Target, the phosphocarrier protein HPr from Blastopirellula marina: MGGGRRRTYRRIDSAPRRLNRNLSVGEMTHQHATRRIVIKNQQGLHARPADAFVKLANQFQANVEIERDTLRVSGKSILDLLTLVAEQGVQLTIIADGPDAEAAADALAALVDTFVEEDEQPDTQPD

Starting nanobody, numbered sequentially along its chain: QVQLQESGGGLVQPGGSLRLSCAASGSTSGINFIGWYRQVPGKERELVATISRGGRTIFADSARGRFTISRGNAKNTVYLQMNNLKPEDTAVYYCWSFTLSRESYDTWGQGTQVTVSS

Predicted starting complex, target first:
């Protein structure tokens, strides 16, 4: 039985290294990404940083949610974000689903890292 | 407010390189992100690459490993170095900035055409 099949010459398949779960084909355009973040600014996730978060999230096609404990809210709604009452030190999870979910989660986490406010006012220095 | 002016687009062969520049003027000290989006006609614009105030770079999967983003000496100019260009990189490239300004969060440039002809 002469096996002239290509199997014997090149075992060039979709190469495991190329197929190492990098789902770049068209049928796999959906991504899921999560990112744990910690609110580090003194005033927490108040109206201004929450609005900035919403505006950035809306630049991405992915659906974005924010989870605190068992509460999960839309990351594209400022009112939803404010309900988290995320003070300094609170840990949140960014959850993104969509074609650009990984970039969205990365960008939003990087934005949170920039929320450092001005130094807190000294107790004895009025402004 | 921020104003953005792009340059550096053009026609290039597959495998070639191109460097886009974006000069920012105005209230640039408040910029949280500055970078690049692109748009193919008939499709939504998509992120290509951006750099945060803290220097963190973020890339779309299609750009990672081939493109780099950097700021110039005065931090008012952002460069996108595009290497190993492919026909699917053909698009209008827009400079984009994101600012925590109370009046406007995002600003867009006019766009510069990049064409990679096979």
């Amino acid at each position: 039985m002469g096996g002239g099949r290509r199997r014997t010459y090149r075992r060039i398949d979709s190469a495991p290294r190329r197929l190492n779960r990098n789902l770049s084909v068209g049928e796999m355009t959906h991504q899921h990404a999560t990112r744990r973040i910690v609110i580090k600014n003194q005033q927490g996730l108040h109206a201004r940083p929450a609005d900035a978060f919403v505006k950035l999230a809306n630049q991405f096609q992915a659906n974005v949610e924010i989870e605190r404990d068992t509460l999960r809210v839309s990351g594209k709604s400022i009112l939803d974000l404010l309900t988290l009452v995320a003070e300094q030190g609170v840990q949140l999870t960014i959850i993104a689903d969509g074609p650009d979910a990984e970039a969205a989660a990365d960008a939003l986490a990087a934005l949170v890292d920039t929320f450092v406010e001005e130094d807190e006012q000294p107790d004895t220095q009025p402004d | 407010q921020v104003q953005l002016q792009e340059s550096g687009g053009g026609l290039v062969q597959p495998g070639g390189s191109l460097r886009l520049s974006c000069a920012a003027s105005g209230s640039t000290s408040g910029i949280n992100f500055i970078g690049w989006y692109r748009q193919v006609p008939g499709k939504e614009r998509e992120l290509v690459a951006t750099i945060s105030r803290g220097g963190r770079t973020i890339f779309a999967d299609s750009a990672r490993g081939r493109f780099t983003i950097s700021r110039g000496n005065a931090k008012n100019t952002v460069y996108l170095q595009m290497n190993n260009l492919k026909p699917e990189d053909t698009a209008v490239y827009y400079c984009w900035s994101f600012t925590l300004s109370r009046e406007s969060y995002d600003t867009w440039g006019q766009g510069t055409q990049v064409t990679v002809s096979s």

Every complex described here is a computer model, so the binding outcomes are predictions rather than measurements.

## Mutant 1: F33S

With F33S in the binder's CDR1, the modelled interaction gets weaker. The phenylalanine rests against the target's L56, A110 and L111, a hydrophobic patch on its helices. The serine mutant has no reliable pose, probably because a small polar side chain cannot cover this patch. The starting sequence remains the working design.

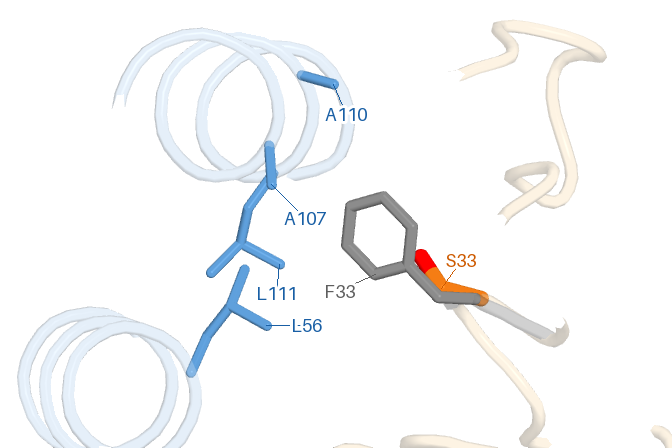
F33S laid onto the earlier pose by target L56, A107, A110 and L111, with the old side chain gray, the new one orange and target residues blue. Only one of the repeated predictions is pictured each time, with dashes for its possible hydrogen bonds; a bond that most other predictions lack is treated as absent in the text.

## Mutant 2: S29F

S29F, also in CDR1, comes out ahead in the prediction. The serine has no steady partner, whereas the phenylalanine reaches Q121 in the target's tail. The added packing may outweigh the loss of a backbone hydrogen bond from binder L100 to target R48. S29F joins the working design.

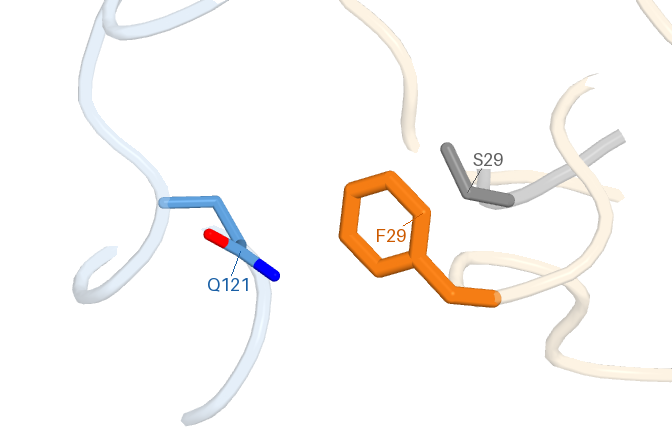
S29F beside target Q121.

## Mutant 3: F33H

F33H falls far behind the working design in the prediction. F33 now covers target A107 as well as L56, A110 and L111, and with histidine there is no dependable pose. A ring alone seems insufficient, since this smaller, more polar one is a poor match for leucines and alanines.

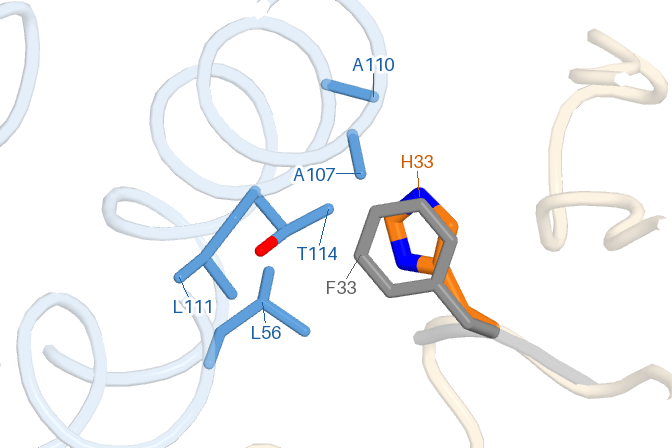
F33H laid onto the earlier pose, near target L56, A107, A110 and L111.

## Mutant 4: F33Y/R53N

The modelled interaction gets much weaker with F33Y/R53N. The first mutation adds a hydroxyl to the ring on the hydrophobic patch. The second, in CDR2, removes an arginine that packs against target E117 and forms a salt bridge with it. The mutant cannot be placed with confidence, and either change could be responsible.

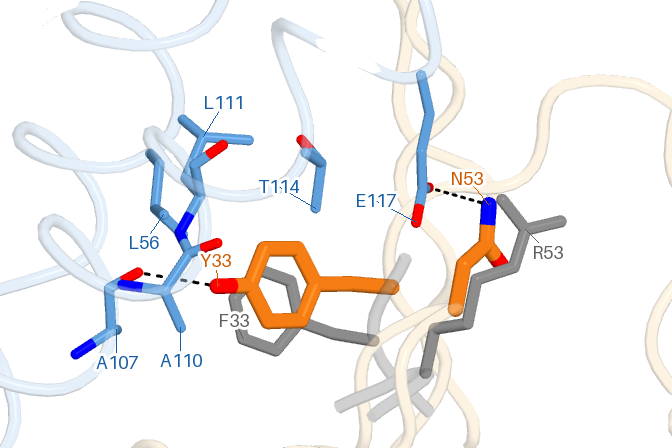
F33Y/R53N with target L56, A107, A110, L111, T114 and E117.

## Mutant 5: F33Y/R102Y

F33Y/R102Y comes out far behind in the prediction and has no trustworthy pose. Binder R102, in CDR3, has no steady contact to lose, so suspicion falls on the tyrosine shared with the previous mutant. Its hydroxyl may crowd the patch or lack a polar partner, although neither pair isolates it.

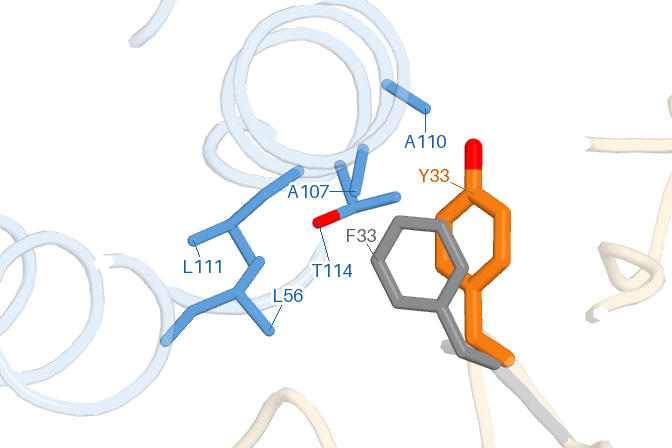
F33Y laid onto the earlier pose, near target L56, A107, A110 and L111.

## Mutant 6: I58V

I58V in CDR2 makes the modelled interaction much weaker. The isoleucine lies along a target helix, against A103, D106 and A107. Valine is just one carbon shorter, yet no convincing pose is found. A likely explanation is that alanines project so little that the binder must supply the reach.

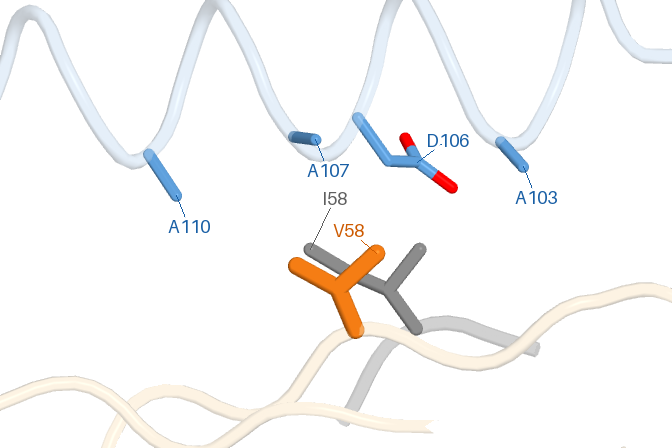
I58V beside target A103, D106, A107 and A110.

## Mutant 7: F33N

With F33N, the binder comes out far behind in the prediction. A polar amide replaces the ring covering target L56, A107, A110 and L111, and the pose again becomes uncertain. Every replacement tried here is more polar than phenylalanine, which suggests a need for nonpolar bulk. The working design still carries only S29F.

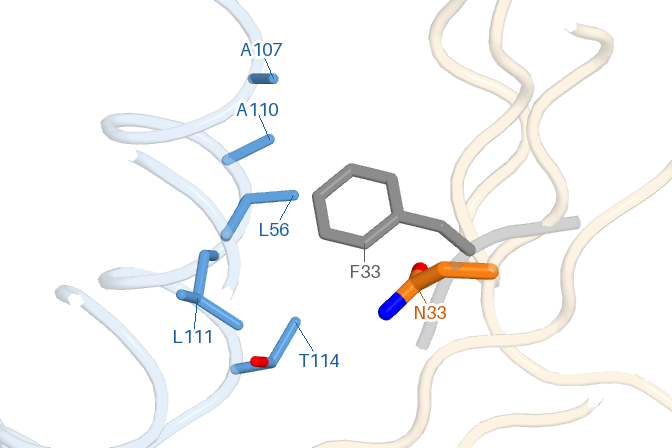
F33N laid onto the earlier pose, near target L56, A107, A110 and L111.

## Mutant 8: D106N

The modelled interaction gets much stronger with D106N in the binder's CDR3. The aspartate hydrogen-bonds to target Q59, while the asparagine packs against it. Binder framework residue Y37 gains a hydrogen bond to the Q59 backbone, and binder F29 leaves target Q121. A neutral amide is less costly to shield from water than a carboxylate, which may let this edge close more snugly. D106N is carried forward.

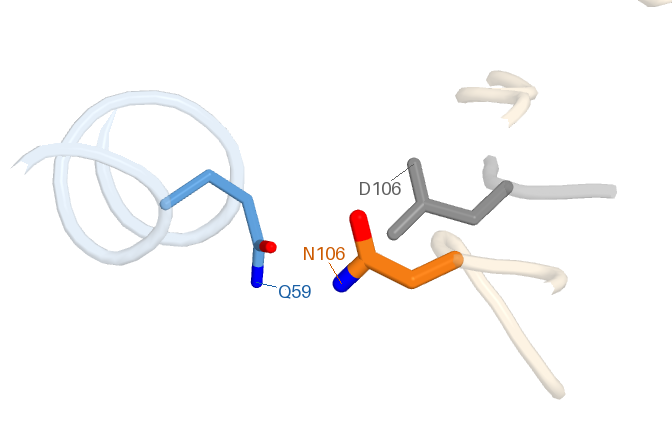
Binder D106N beside target Q59.

## Mutant 9: S101G

S101G in CDR3 comes out ahead in the prediction. The serine has no steady contact and the glycine only grazes target R48, but the pose shifts. Binder R45 gains a backbone hydrogen bond to target Q61, while binder L100 and S104 settle against target L111 and A52, respectively. Binder Y105 lets go of target D51 and A52. Glycine's backbone freedom may allow this rearrangement, and the working design takes it on.

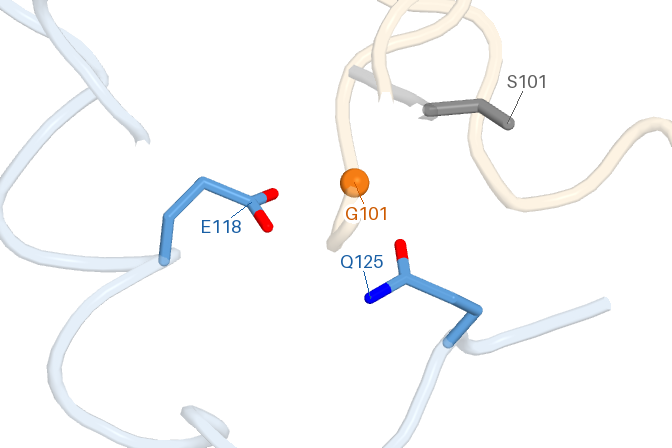
S101G with the old binder laid onto the new pose, showing target E118 and Q125.

## Mutant 10: R102Y

On its own, R102Y leaves the modelled interaction about the same. The arginine now sits near the like charge of target R48, and tyrosine replaces that pairing with packing. Any benefit may be offset by the loss of binder R45's bond to target Q61. R102 stays. This tolerance, though seen in a different background, further implicates F33Y in mutant 5.

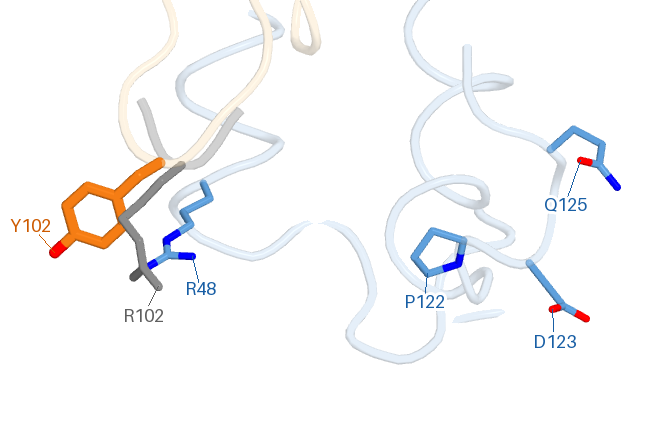
R102Y with target R48, P122, D123 and Q125.

## Mutant 11: F29S

The reversion F29S comes out level in the prediction. By this stage the phenylalanine leans on target P126; serine holds no steady contact, and the pose shifts. F29 is kept, but its earlier advantage seems to have depended on the rest of the design.

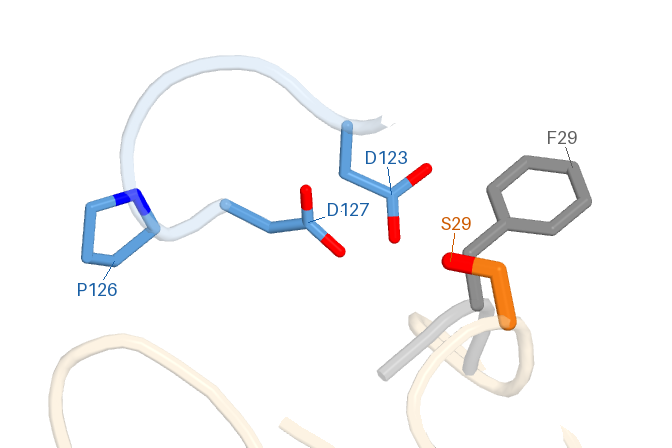
F29S near target D123, P126 and D127.

## Mutant 12: S104R

S104R in CDR3 makes the modelled interaction much weaker. The serine nestles against target A52 and makes a backbone hydrogen bond to target K55. Arginine keeps neither contact, the pose moves, and binder R45 loses target Q61. A long, positive side chain is probably hard to accommodate so close to the helix and its lysine.

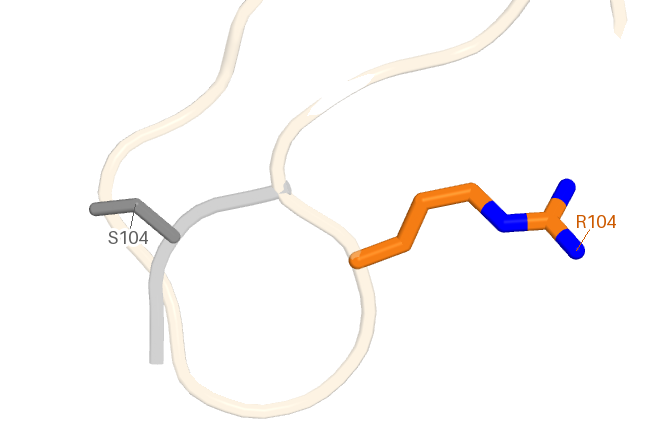
S104R with the old binder laid onto the new pose, and no target residue close enough to draw.

## Mutant 13: S27K

The modelled interaction is essentially unchanged by S27K in CDR1. Where serine has no steady partner, lysine touches D127, the target's last residue. A contact with a probably mobile chain end seems to be worth little, and the mutation is not kept.

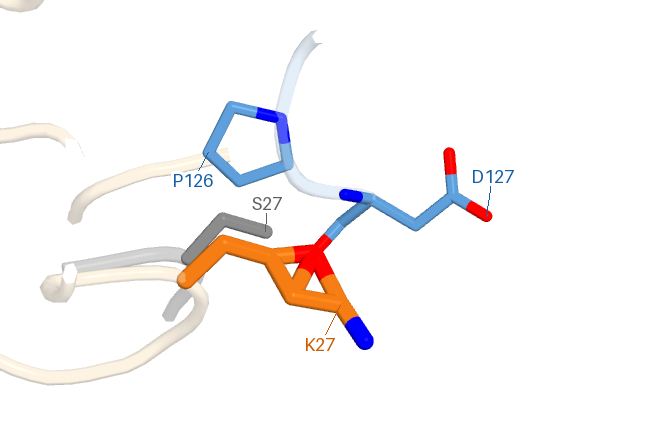
S27K near target P126 and D127.

## Mutant 14: R53N/E103V

R53N/E103V comes out neither ahead nor behind in the prediction. Binder R53 gives up salt bridges to target E117 and E118, and asparagine finds no lasting replacement. In CDR3, valine brushes target K55 where glutamate had no steady contact. The bridges appear dispensable, unless the two mutations offset each other. Neither is adopted.

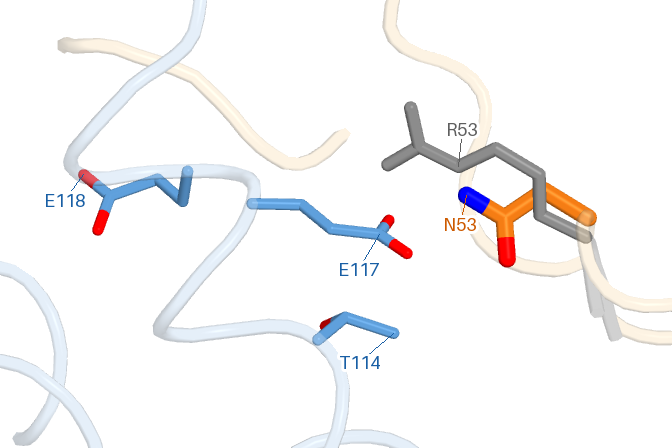
R53N near target T114, E117 and E118.

## Mutant 15: S104D

With S104D, the modelled interaction gets weaker. Like arginine, aspartate loses the packing on target A52 and the backbone bond to K55, and binder R45 releases target Q61. Binder Y105 returns to target D51 and A52, and binder N32 packs against target T114, without making up the difference. Since both charges fare poorly, position 104 may need a small, neutral residue.

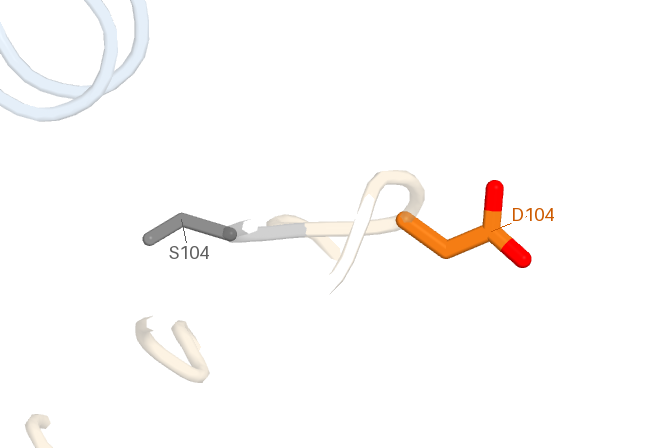
S104D with the old binder laid onto the new pose, and no target residue within drawing range.

## Mutant 16: S27D

S27D ties with the working design in the prediction. Neither serine nor aspartate holds the target steadily, and binder R45's bond to target Q61 disappears at no evident net cost. Position 27 seems indifferent to charge, and serine stays.

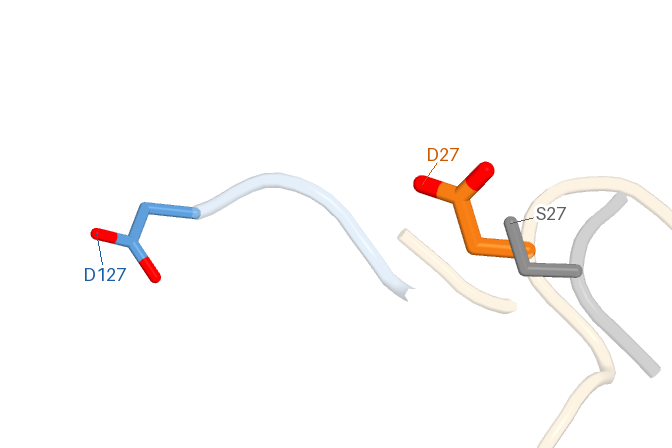
S27D near target D127.

## Mutant 17: N32F/S104A

The modelled interaction gets stronger with N32F/S104A. In CDR1, F32 trades the asparagine's hydrogen bond to target T114 for packing on A110, L111 and T114, taking over the first two from binder F33. Binder A104 keeps serine's contacts with target A52 and K55, so the hydroxyl appears unnecessary.

Elsewhere, binder F98 gains packing on target L111, binder G101 makes a backbone hydrogen bond to target R48, and binder E103 forms a salt bridge with target K55. Fuller hydrophobic coverage is a plausible cause, but neither mutation can be credited alone. Both enter the working design.

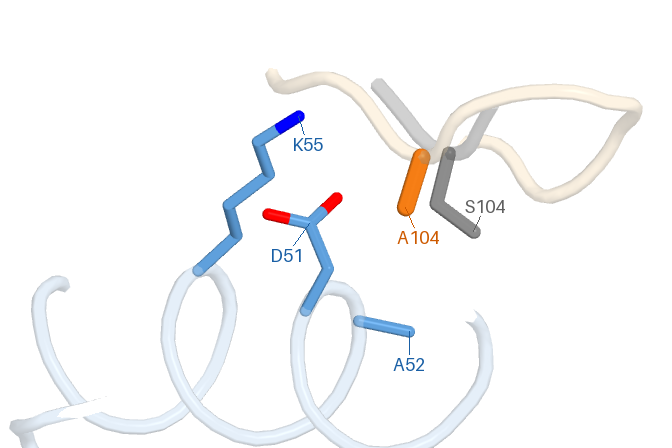
S104A beside target D51, A52 and K55.

## Mutant 18: F98W/A104I

F98W/A104I, both in CDR3, comes out behind in the prediction. Tryptophan keeps phenylalanine's contacts with target A52, K55, L56 and L111 and adds Q59. Isoleucine packs on target A52 and K55 but lacks alanine's backbone bond.

Binder W96 and N106 gain hydrogen bonds to target Q59. However, W96 leaves target L56, binder L100 leaves target L111, and the salt bridge from binder E103 breaks. Extra bulk at either position may disturb the loop's fit, and both mutations are dropped.

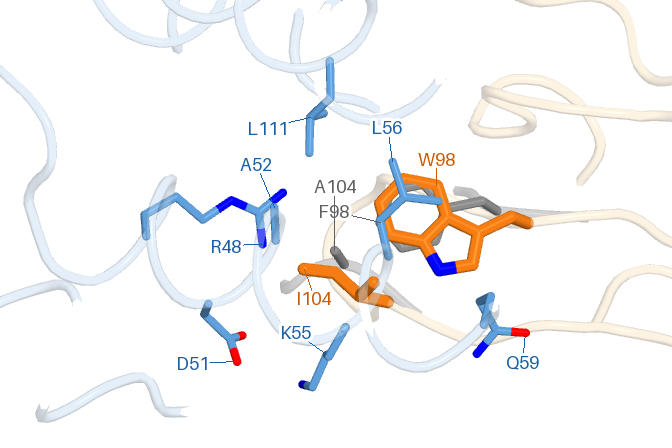
F98W/A104I with target R48, D51, A52, K55, L56, Q59 and L111.

## What the target wants

The best design is mutant 17, which carries S29F/N32F/S101G/S104A/D106N. It has a confidently modelled interface and comes out far ahead of the start in the prediction.

Its sequence is: QVQLQESGGGLVQPGGSLRLSCAASGSTFGIFFIGWYRQVPGKERELVATISRGGRTIFADSARGRFTISRGNAKNTVYLQMNNLKPEDTAVYYCWSFTLGREAYNTWGQGTQVTVSS

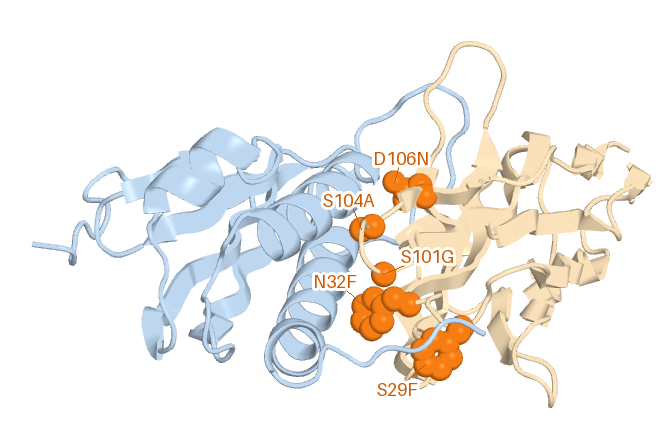
The final complex, with the target pale blue, the binder pale orange and the side chains that differ from the start as orange spheres.

The predictions favor nonpolar coverage of the target's helical face at A52, L56, A107, A110 and L111. Binder F32, F33, I58, W96, F98 and L100 supply it, with the clearest evidence for phenylalanine at 33 and isoleucine at 58.

In the binder's CDR3, they favor glycine at 101, a small neutral residue at 104 and asparagine over aspartate at 106. Around the core, hydrogen bonds involving backbone atoms engage target R48, K55, Q59 and Q61. Contacts with the target's tail are an unreliable source of gain.

The changes to avoid, according to the predictions, are more polar residues at binder position 33, shortening I58 to valine, either charge at 104, and enlarging 98 and 104 together.